The target is a carrier domain-containing protein from Actinomycetes: MTAEQTSEVAPVSAESVEAALLGFLGERVSTDITPDQDLFGSGLVSSMFAMQLVVHLEETYDIAIIGPELKLDNFRTVQSMTALVLRLRQAAGPVSGA
The starting antibody, VH then VL, each numbered sequentially from its first residue: VH: QVQLQQSGAELVRPGTSVKISCKASGYISKRAIIGWVKQRPGHGLEWIGDIQRASGKTNYNEKFKGKATLTADTSSSTAYMQLSSLTSEDSAVYFCATLGGLGWYWGQGTTLTVSS VL: DIQMTQSSSSFSVSLGDRTTITCKASEDIEFFIAWFQQKPGNAPRLLISGTSLLHTGVPSRFSGSGSGKDYTLSITSLQTEDVATYYCQQLAGEVFTFGGGTKLEIK

A model of the two together, with the target as the first chain:
């Protein structure tokens, strides 16, 4: 098999990003969270953890979050982070394996 | 572990143009952003602009629009900054940098001397 | 453009002392600030990002804090290798402006 036919990389879809983020946050916080829950107003995510979350998204989805996209409101809910990831993956175009 | 290697020092005359290169060694994402910074002696650091490698999308500091032109060649992992209509005010060290997390990782700098 | 003002252009401090360097942004930058160290002839080195995230390999005597418009870099137990110029940079705007720099000297 000389050509790459399959990939172990999870697809980047709204459903997959949402599920991954809920899992990641579930490991961190002691309560169930919903995709629309305000993570900052509820006290579930501190400012320091929010900064770590920005770095996590960049590394996990191979995106650069900067400029107008680097706003706390984009990280306030799982829904907003999901939308951010999808938007940045589309704007940057596909990345071939290095 | 990405290292950015910039082209060597330049000594040029006023009114000419120069093109500074910034080559990534090791792996660098095609989604990576390359920023450019000017440092004149005694003047600190000035952000010039940035380019996303894959899309070619650029953002410029208004002060440098018309002065700087940013490009990238993803096949060679090299970004470029062209400076036009050079004057003595353009004499500086120029850095490229790539975004990592919430901060920048810098090339070694390229000294530009514009001498009449 | 968001302007970044560092309160002092230089300090003279004693070895082993604690020092702080402050930056004030012209508008709320929502913790999106980075701190760099630069020695003569060298490129800047990332110390801290996201207000308080210490970069790998940076000694724990460096720390960062702040919120809103006001941010601080702290260096405890100052050492000779800490002699450098320190810059803050905001990443909240479209243009990523720097503070004017603070030169740290031993005296």
């Amino acid at each position: 098999m000389t050509a790459e036919q399959t990939s172990e990389v999870a697809p980047v879809s709204a459903e997959s990003v949402e599920a991954a983020l809920l899992g990641f946050l579930g490991e961190r916080v002691s309560t169930d969270i919903t995709p629309d829950q305000d993570l900052f107003g509820s006290g579930l995510v501190s400012s320091m953890f929010a900064m770590q979350l920005v770095v996590h998204l960049e590394e996990t989805y191979d995106i650069a979050i900067i400029g107008p996209e680097l706003k706390l409101d984009n990280f306030r809910t799982v829904q907003s982070m999901t939308a951010l990831v999808l938007r940045l993956r589309q704007a940057a175009g596909p990345v071939s394996g290095a | 572990q990405v290292q950015l290697q910039q082209s060597g020092a330049e000594l040029v005359r006023p009114g000419t143009s120069v093109k500074i290169s910034c080559k990534a060694s090791g792996y660098i994402s095609k989604r990576a952003i390359i920023g450019w910074v000017k440092q004149r002696p005694g003047h600190g650091l000035e952000w010039i602009g940035d380019i996303q490698r894959a899309s070619g999308k650029t953002n410029y500091n208004e002060k440098f629009k018309g002065k700087a032109t940013l490009t990238a060649d993803t096949s060679s992992s090299t970004a470029y900054m062209q400076l036009s209509s050079l004057t003595s005010e353009d004499s500086a060290v120029y850095f490229c940098a790539t975004l990592g997390g919430l901060g920048w990782y810098w090339g070694q700098g390229t000294t530009l001397t514009v001498s009449s | 453009d968001i302007q970044m003002t560092q309160s002092s252009s230089s300090f003279s401090v004693s070895l082993g002392d604690r020092t702080t360097i402050t930056c004030k942004a012209s508008e709320d930058i929502e913790f999106f600030i980075a701190w760099f160290q630069q020695k003569p002839g060298n490129a800047p080195r990332l110390l801290i990002s996201g207000t308080s995230l210490l970069h790998t390999g940076v000694p724990s005597r460096f720390s960062g804090s702040g919120s809103g418009k006001d941010y601080t870099l702290s260096i405890t137990s100052l050492q000779t290798e800490d002699v450098a110029t320190y810059y803050c940079q905001q990443l909240a705007g479209e243009v990523f402006t720097f503070g004017g720099g603070t030169k740290l000297e031993i005296k």
Every structure here is a model, and every verdict on better or worse binding is computed from those models, not measured.

In the first step, the VH Arg31Asn/VL Leu53Phe variant's affinity for the target is predicted to decrease sharply, and the starting design remains the current lead. VH Arg31, in CDR-H1, forms a salt bridge with target Asp62 and packs against target Ile63, Arg89, Ala92 and Val95, although its charge also sits close to the like charge of Arg89. VL Leu53, in CDR-L2, packs against target Met48, Met51 and Gln52. The model finds no reliable placement for either new side chain, so the contacts do not show which substitution is at fault.

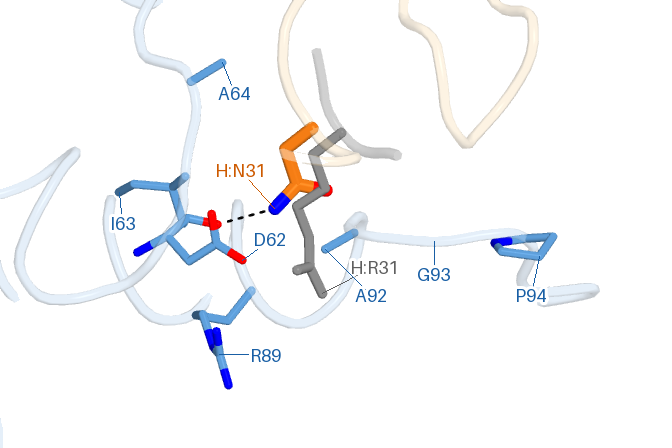
VH Arg31Asn, with the old side chain in gray, the new one in orange and target residues, including Asp62, Ile63, Arg89 and Ala92, in blue. Each close-up shows one of several predicted models, with close polar atoms joined by dashes; only those that persist from model to model count as bonds in the text.

The second step repeats the VH change with a different partner in CDR-L3. The binder with VH Arg31Asn/VL Ala92Pro should bind the target more avidly than the starting design, and it becomes the current lead. The VH Asn31 side chain now hydrogen-bonds to the backbone of target Asp62 and packs against target Ala92. VL Ala92 gives up its backbone hydrogen bond to target Lys71, and Pro92 makes only slight contact with target Gly67, Pro68 and Leu70. Losing the like charge beside Arg89 may help, but the two substitutions are not separated.

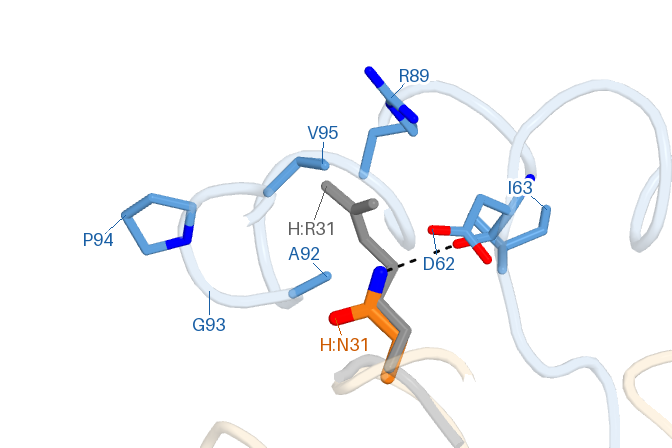
VH Arg31Asn beside target Asp62, Ile63, Arg89, Ala92 and Val95.

Status of VH Ser29Thr/VL Phe32Tyr, the third step: predicted affinity much diminished versus the current lead, which stands. In CDR-H1, Thr29 keeps the hydrogen bond that Ser29 makes to target Asp62 and adds packing there. In CDR-L1, Phe32 packs against target Ala50, Met51, Leu70, Lys71, Leu72 and Phe75; Tyr32 keeps only Leu70, Lys71 and Leu72, and the whole pose shifts. The added hydroxyl may suit this largely greasy patch poorly.

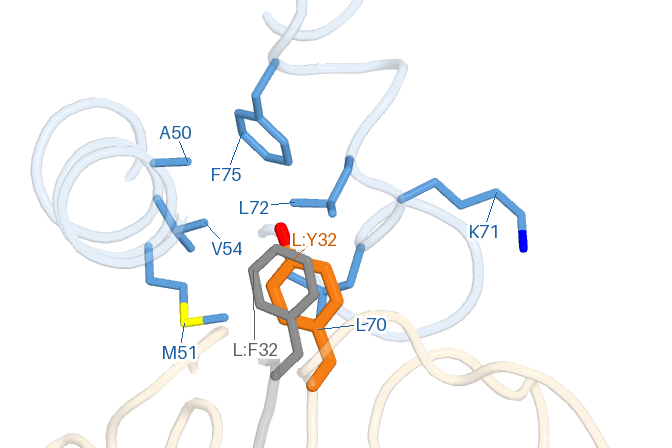
VL Phe32Tyr beside target Ala50, Met51, Leu70, Lys71, Leu72 and Phe75.

The fourth step covers three loops. The VH Ser29Pro/VH Gly101Arg/VL Leu53Phe variant's affinity for the target is predicted to decrease, and none of the three is carried forward. Pro29 loses the hydrogen bond to target Asp62 and hardly meets it. In CDR-H3, Arg101 gives up the backbone hydrogen bond that Gly101 makes to target Glu58, but gains a salt bridge with target Glu59. VL Phe53 packs against target Gln52, as Leu53 does. Proline has no hydroxyl to replace serine's, which may account for part of the loss.

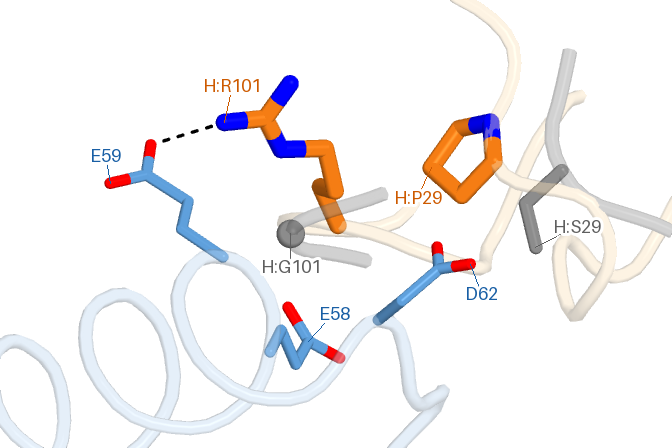
VH Ser29Pro and VH Gly101Arg beside target Glu58, Glu59 and Asp62.

In the fifth step, the binder with VH Gly101Tyr/VL Thr51Asn/VL Pro92Ile should bind the target far less avidly than the current lead, which is kept. Tyr101 preserves the backbone hydrogen bond to target Glu58 and adds packing on Val55, Glu58 and Glu59. In CDR-L3, Ile92 now packs against target Leu70. The one direct loss is in CDR-L2, where Thr51 packs against target Met48 and Asn51 has no steady contact. That seems too little to explain so large a drop.

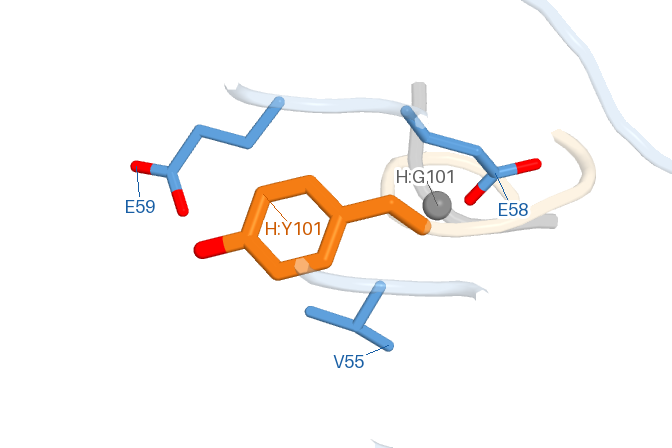
VH Gly101Tyr beside target Val55, Glu58 and Glu59.

Status of VL Phe32Tyr/VL Gly50Lys/VL Leu91Trp, the sixth step: predicted affinity much diminished versus the current lead, which does not change. Phe32 has the broad contacts already described. Gly50, in CDR-L2, lightly touches target Met48 and Met51, while Leu91, in CDR-L3, pairs backbone to backbone with target Gly67 and packs on Leu70. None of the replacements is placed with confidence. Lysine would bring a charge toward two methionines, a plausible handicap, but the three effects cannot be separated.

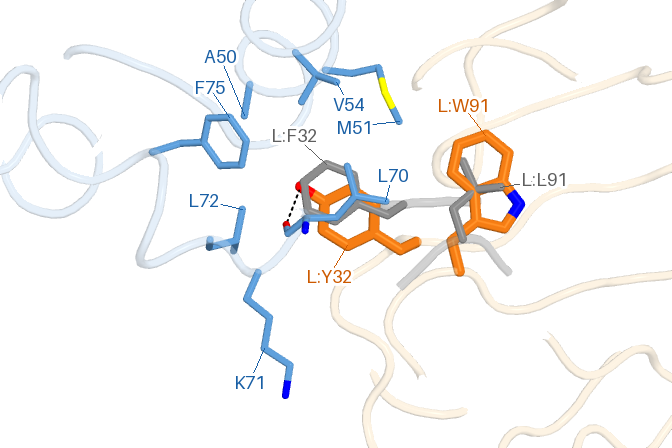
VL Phe32Tyr and VL Leu91Trp beside target residues including Met51, Leu70, Leu72 and Phe75.

The seventh step stays in VL. The VL Phe31Ala/VL Pro92Lys/VL Glu94Pro variant's affinity for the target is predicted to decrease sharply, and the lead is retained. In CDR-L1, Phe31 packs against target Ser47, Met48 and Leu72. In CDR-L3, Pro92 makes slight contacts and Glu94 packs against target Pro68. The model again gives no dependable position for the new side chains. Alanine is probably too small to replace the phenylalanine ring, though its partners may share the blame.

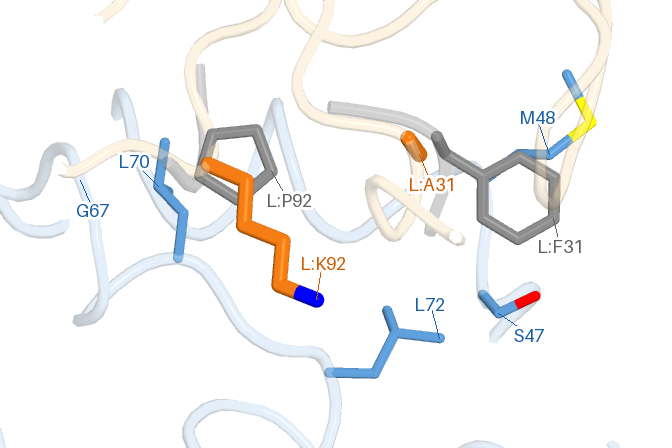
VL Phe31Ala and VL Pro92Lys, laid onto the earlier design's pose, beside target Ser47, Met48, Gly67, Leu70 and Leu72.

In the eighth step, the binder with VH Gly100Leu/VH Gly101Arg/VL Phe31Tyr should bind the target more avidly than the current lead, and all three substitutions are carried forward. Tyr31 still packs against target Ser47 and Leu72 but exchanges Met48 for Met51. In CDR-H3, Arg101 packs against target Val55 and loses the backbone hydrogen bond to Glu58; Leu100 has no steady contact. The neighboring VH Leu102 gains target Met51, Val54 and Val55, and this extra greasy contact may contribute.

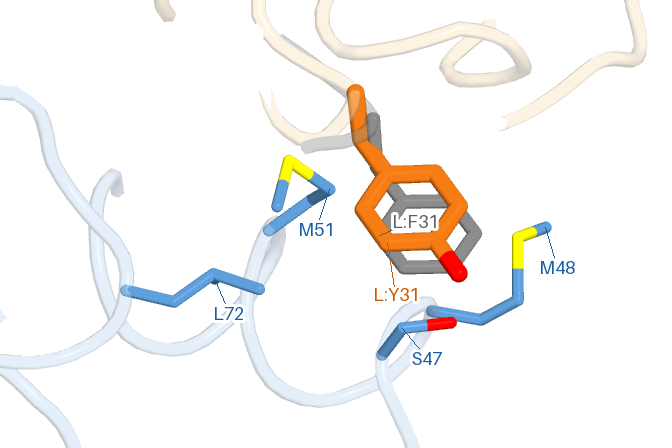
VL Phe31Tyr beside target Ser47, Met48, Met51 and Leu72.

Status of VH Gln52Glu/VL Leu53Asn, the ninth step: predicted affinity retained from the current lead, which stays as it is. In CDR-H2, Gln52 packs against target Ala92, and Glu52 hardly reaches it. In CDR-L2, Leu53 packs against target Met51, whereas Asn53 has no steady contact. Polar asparagine offers little to a methionine, yet the level result suggests that neither contact is decisive in this background.

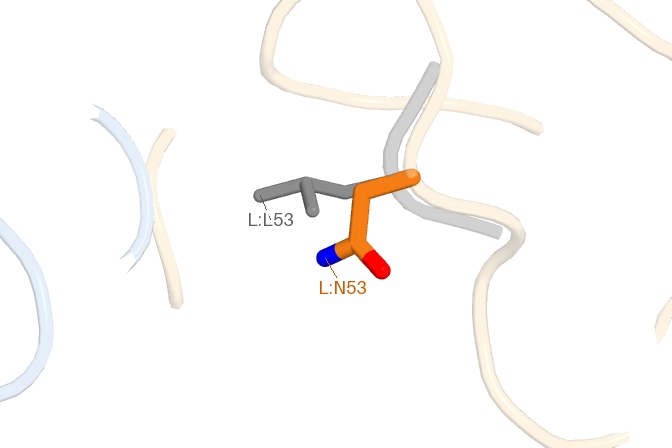
VL Leu53Asn, with the old binder laid onto the new pose and no target residue close enough to be drawn.

In the tenth step, the VL Phe32Leu/VL Gly50Val variant's affinity for the target is predicted to decrease sharply, and the lead is unchanged. Phe32 now packs against target Met51, Val54, Leu70, Lys71 and Leu72; Leu32 keeps only Leu70. Val50 gains packing on target Met51, which does not compensate. Leucine is greasy but smaller than phenylalanine and has no ring, so it probably covers too little of this patch.

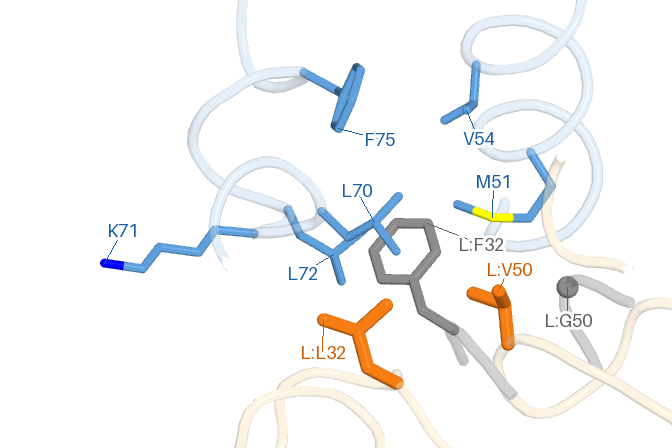
VL Phe32Leu and VL Gly50Val beside target Met51, Val54, Leu70, Lys71, Leu72 and Phe75.

The eleventh step changes two neighbors in CDR-L1. The binder with VL Tyr31Leu/VL Phe32His should bind the target far less avidly than the current lead, which is kept. Leu31 has no steady contact, where Tyr31 packs on target Ser47, Met51 and Leu72. His32 leaves the Phe32 patch and, in a shifted pose, only grazes target Phe40, Val45, Ser46 and Ser47. Histidine is more polar than phenylalanine, which may make it a poor substitute here.

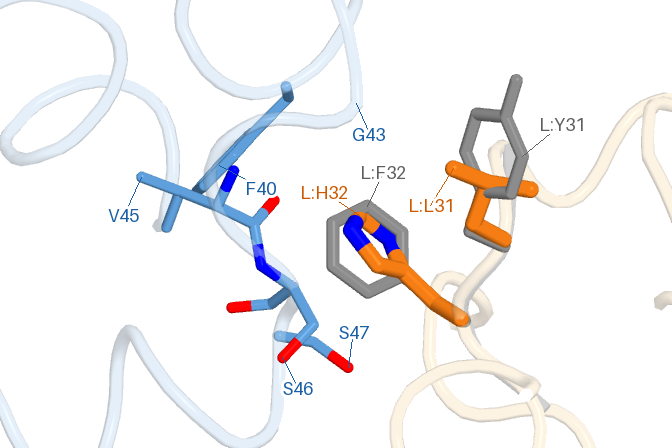
VL Tyr31Leu and VL Phe32His, with the old binder laid onto the new pose, beside target Phe40, Gly43, Val45, Ser46 and Ser47.

Status of VH Arg101Leu/VL Tyr31Phe/VL Gly50Met, the twelfth step: predicted affinity much diminished versus the current lead, which holds. Leu101 packs on target Val54 where Arg101 packs on Val55. Phe31 keeps target Leu72 but loses Ser47 and Met51. Met50 packs on target Met51, while the unchanged VL Phe32 loses its contacts with Met51 and Val54. The added bulk at position 50 may disturb its surroundings, but the substitutions are not tested apart.

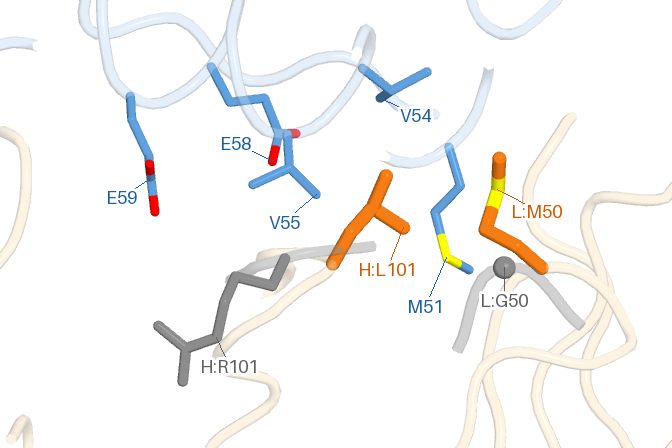
VH Arg101Leu and VL Gly50Met beside target Met51, Val54, Val55, Glu58 and Glu59.

In the thirteenth step, the VH Ser29Arg/VL Leu91Thr variant's affinity for the target is predicted to be maintained, and the lead is left as it was. Arg29 exchanges serine's hydrogen bond for a salt bridge with target Asp62, and its side chain also hydrogen-bonds to the backbone of target Ile63. Thr91 keeps the backbone pairing with target Gly67 but loses packing on Ile66 and Leu70. The charge gained at one end may offset the greasy contact lost at the other.

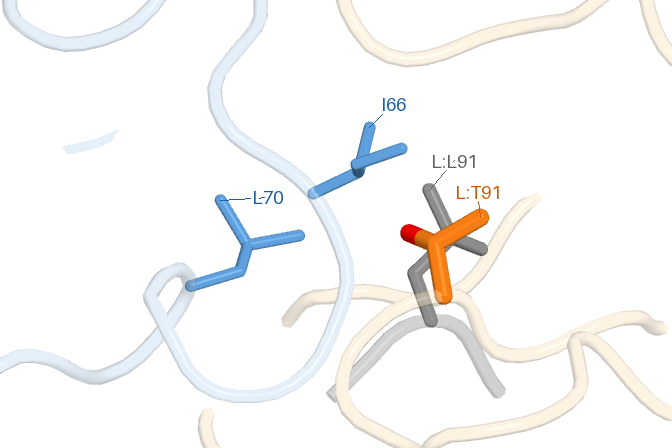
VL Leu91Thr beside target Ile66 and Leu70.

In the fourteenth step, the binder with VH Leu99Ala/VL Gly50Leu should bind the target less avidly than the current lead, and neither substitution is kept. In CDR-H3, Leu99 packs against target Ala64 and Ile66; Ala99 only brushes Ile66, probably because it is too small. Leu50 gains packing on target Met51, but VL Tyr31 and VL Phe32 both lose theirs on that same residue.

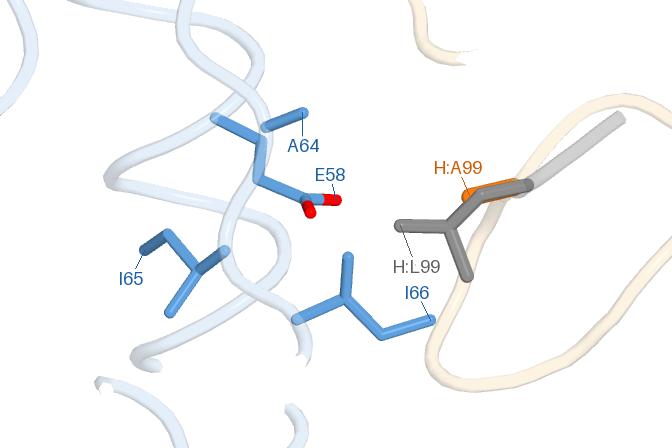
VH Leu99Ala beside target Glu58, Ala64, Ile65 and Ile66.

Status of VH Ser29Pro/VL Leu53Phe, the fifteenth step: predicted affinity improved over the current lead, and both substitutions are carried forward. Pro29 gives up serine's hydrogen bond but packs on target Asp62 and Ile63, while VH Tyr27 now hydrogen-bonds to Asp62. The VH Asn31 side chain moves its hydrogen bond from the backbone of Asp62 to that of Ala64. Phe53 packs on target Met48 and Met51, where Leu53 reaches only Met51. The larger aromatic side chain may suit these methionines better.

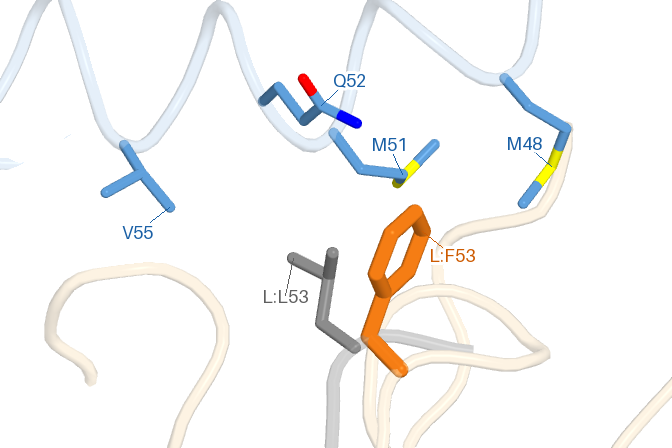
VL Leu53Phe beside target Met48, Met51, Gln52 and Val55.

In the sixteenth step, the VL Glu30Val/VL Leu91Ile variant's affinity for the target is predicted to decrease sharply, and the lead stays. In CDR-L1, the Glu30 side chain hydrogen-bonds to the backbone of target Leu72 and packs on that residue; Val30 keeps the packing, but its side chain cannot hydrogen-bond, a likely part of the cost. Ile91 keeps the backbone pairing with target Gly67 and gains packing on Leu70. Elsewhere, VL Tyr31 loses target Leu72 and VL Phe32 loses Lys71.

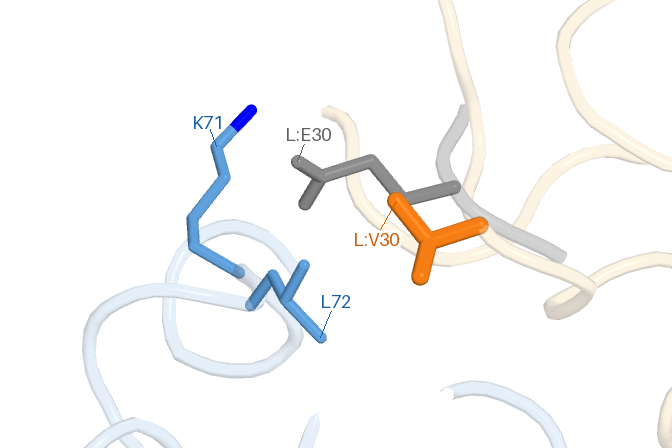
VL Glu30Val beside target Lys71 and Leu72.

In the seventeenth step, the binder with VH Leu99Ile/VL Phe32Met should bind the target far less avidly than the current lead, which is retained. Ile99 barely meets target Ile66, against which Leu99 packs. Met32 keeps target Met51 and Leu70 but loses Lys71, and VL Phe53 loses both Met48 and Met51. Methionine is greasy but lacks an aromatic ring, which may matter at position 32.

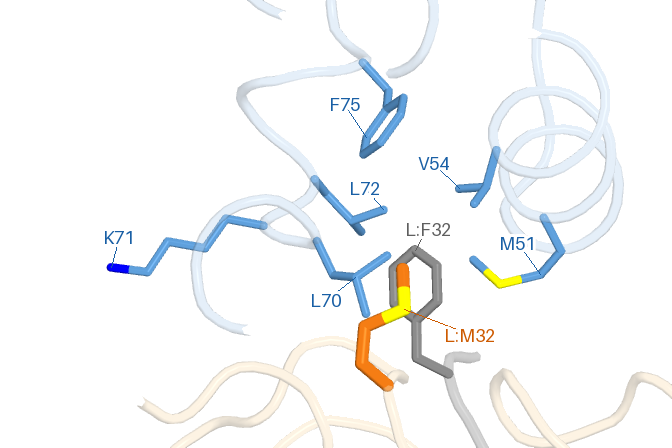
VL Phe32Met beside target Met51, Val54, Leu70, Lys71, Leu72 and Phe75.

The overall best is therefore the lead set by VH Ser29Pro/VL Leu53Phe, which also carries VH Arg31Asn/VH Gly100Leu/VH Gly101Arg and VL Phe31Tyr/VL Ala92Pro, and is predicted to bind far better than the starting design: VH: QVQLQQSGAELVRPGTSVKISCKASGYIPKNAIIGWVKQRPGHGLEWIGDIQRASGKTNYNEKFKGKATLTADTSSSTAYMQLSSLTSEDSAVYFCATLLRLGWYWGQGTTLTVSS VL: DIQMTQSSSSFSVSLGDRTTITCKASEDIEYFIAWFQQKPGNAPRLLISGTSFLHTGVPSRFSGSGSGKDYTLSITSLQTEDVATYYCQQLPGEVFTFGGGTKLEIK

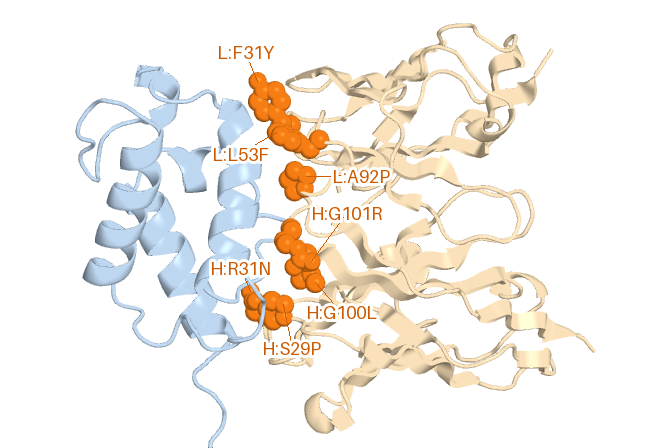
The whole final complex, with the target in pale blue, the binder in pale orange and the side chains that differ from the start as orange spheres.

For this target, the predictions favor a greasy, aromatic VL face over target Met48, Met51, Leu70 and Leu72. VL Phe32 is its center: tyrosine, leucine, histidine and methionine all fare far worse there, though always alongside another substitution. VL31 favors an aromatic residue, with tyrosine in the final design and alanine and leucine both in losing combinations. VL53 is more tolerant; phenylalanine is in the final design, but it also appears in two losing sets, and asparagine holds level.

Beside that face, VL Gly50 is best left small, since lysine, valine, methionine and leucine all appear in losing combinations, even where they add contact. VL Glu30 is worth keeping for its hydrogen bond to the backbone of Leu72. At VL91, the backbone pairing with Gly67 survives threonine and isoleucine, but only the threonine combination holds level.

On the VH side, Leu99 should stay to pack on Ile66, as alanine and isoleucine both come with losses. Near Asp62, a hydrogen-bonding or positively charged side chain is useful, but the final design meets this need through Tyr27, with Pro29 packing alongside and Asn31 bonding to the backbone of Ala64. VH101 favors arginine near Val55, Glu58 and Glu59, though only in the later background.

That last point is general: VH Ser29Pro, VH Gly101Arg and VL Leu53Phe lose together early, yet all three belong to the final design. A substitution that fails in one combination deserves another trial once its surroundings have changed.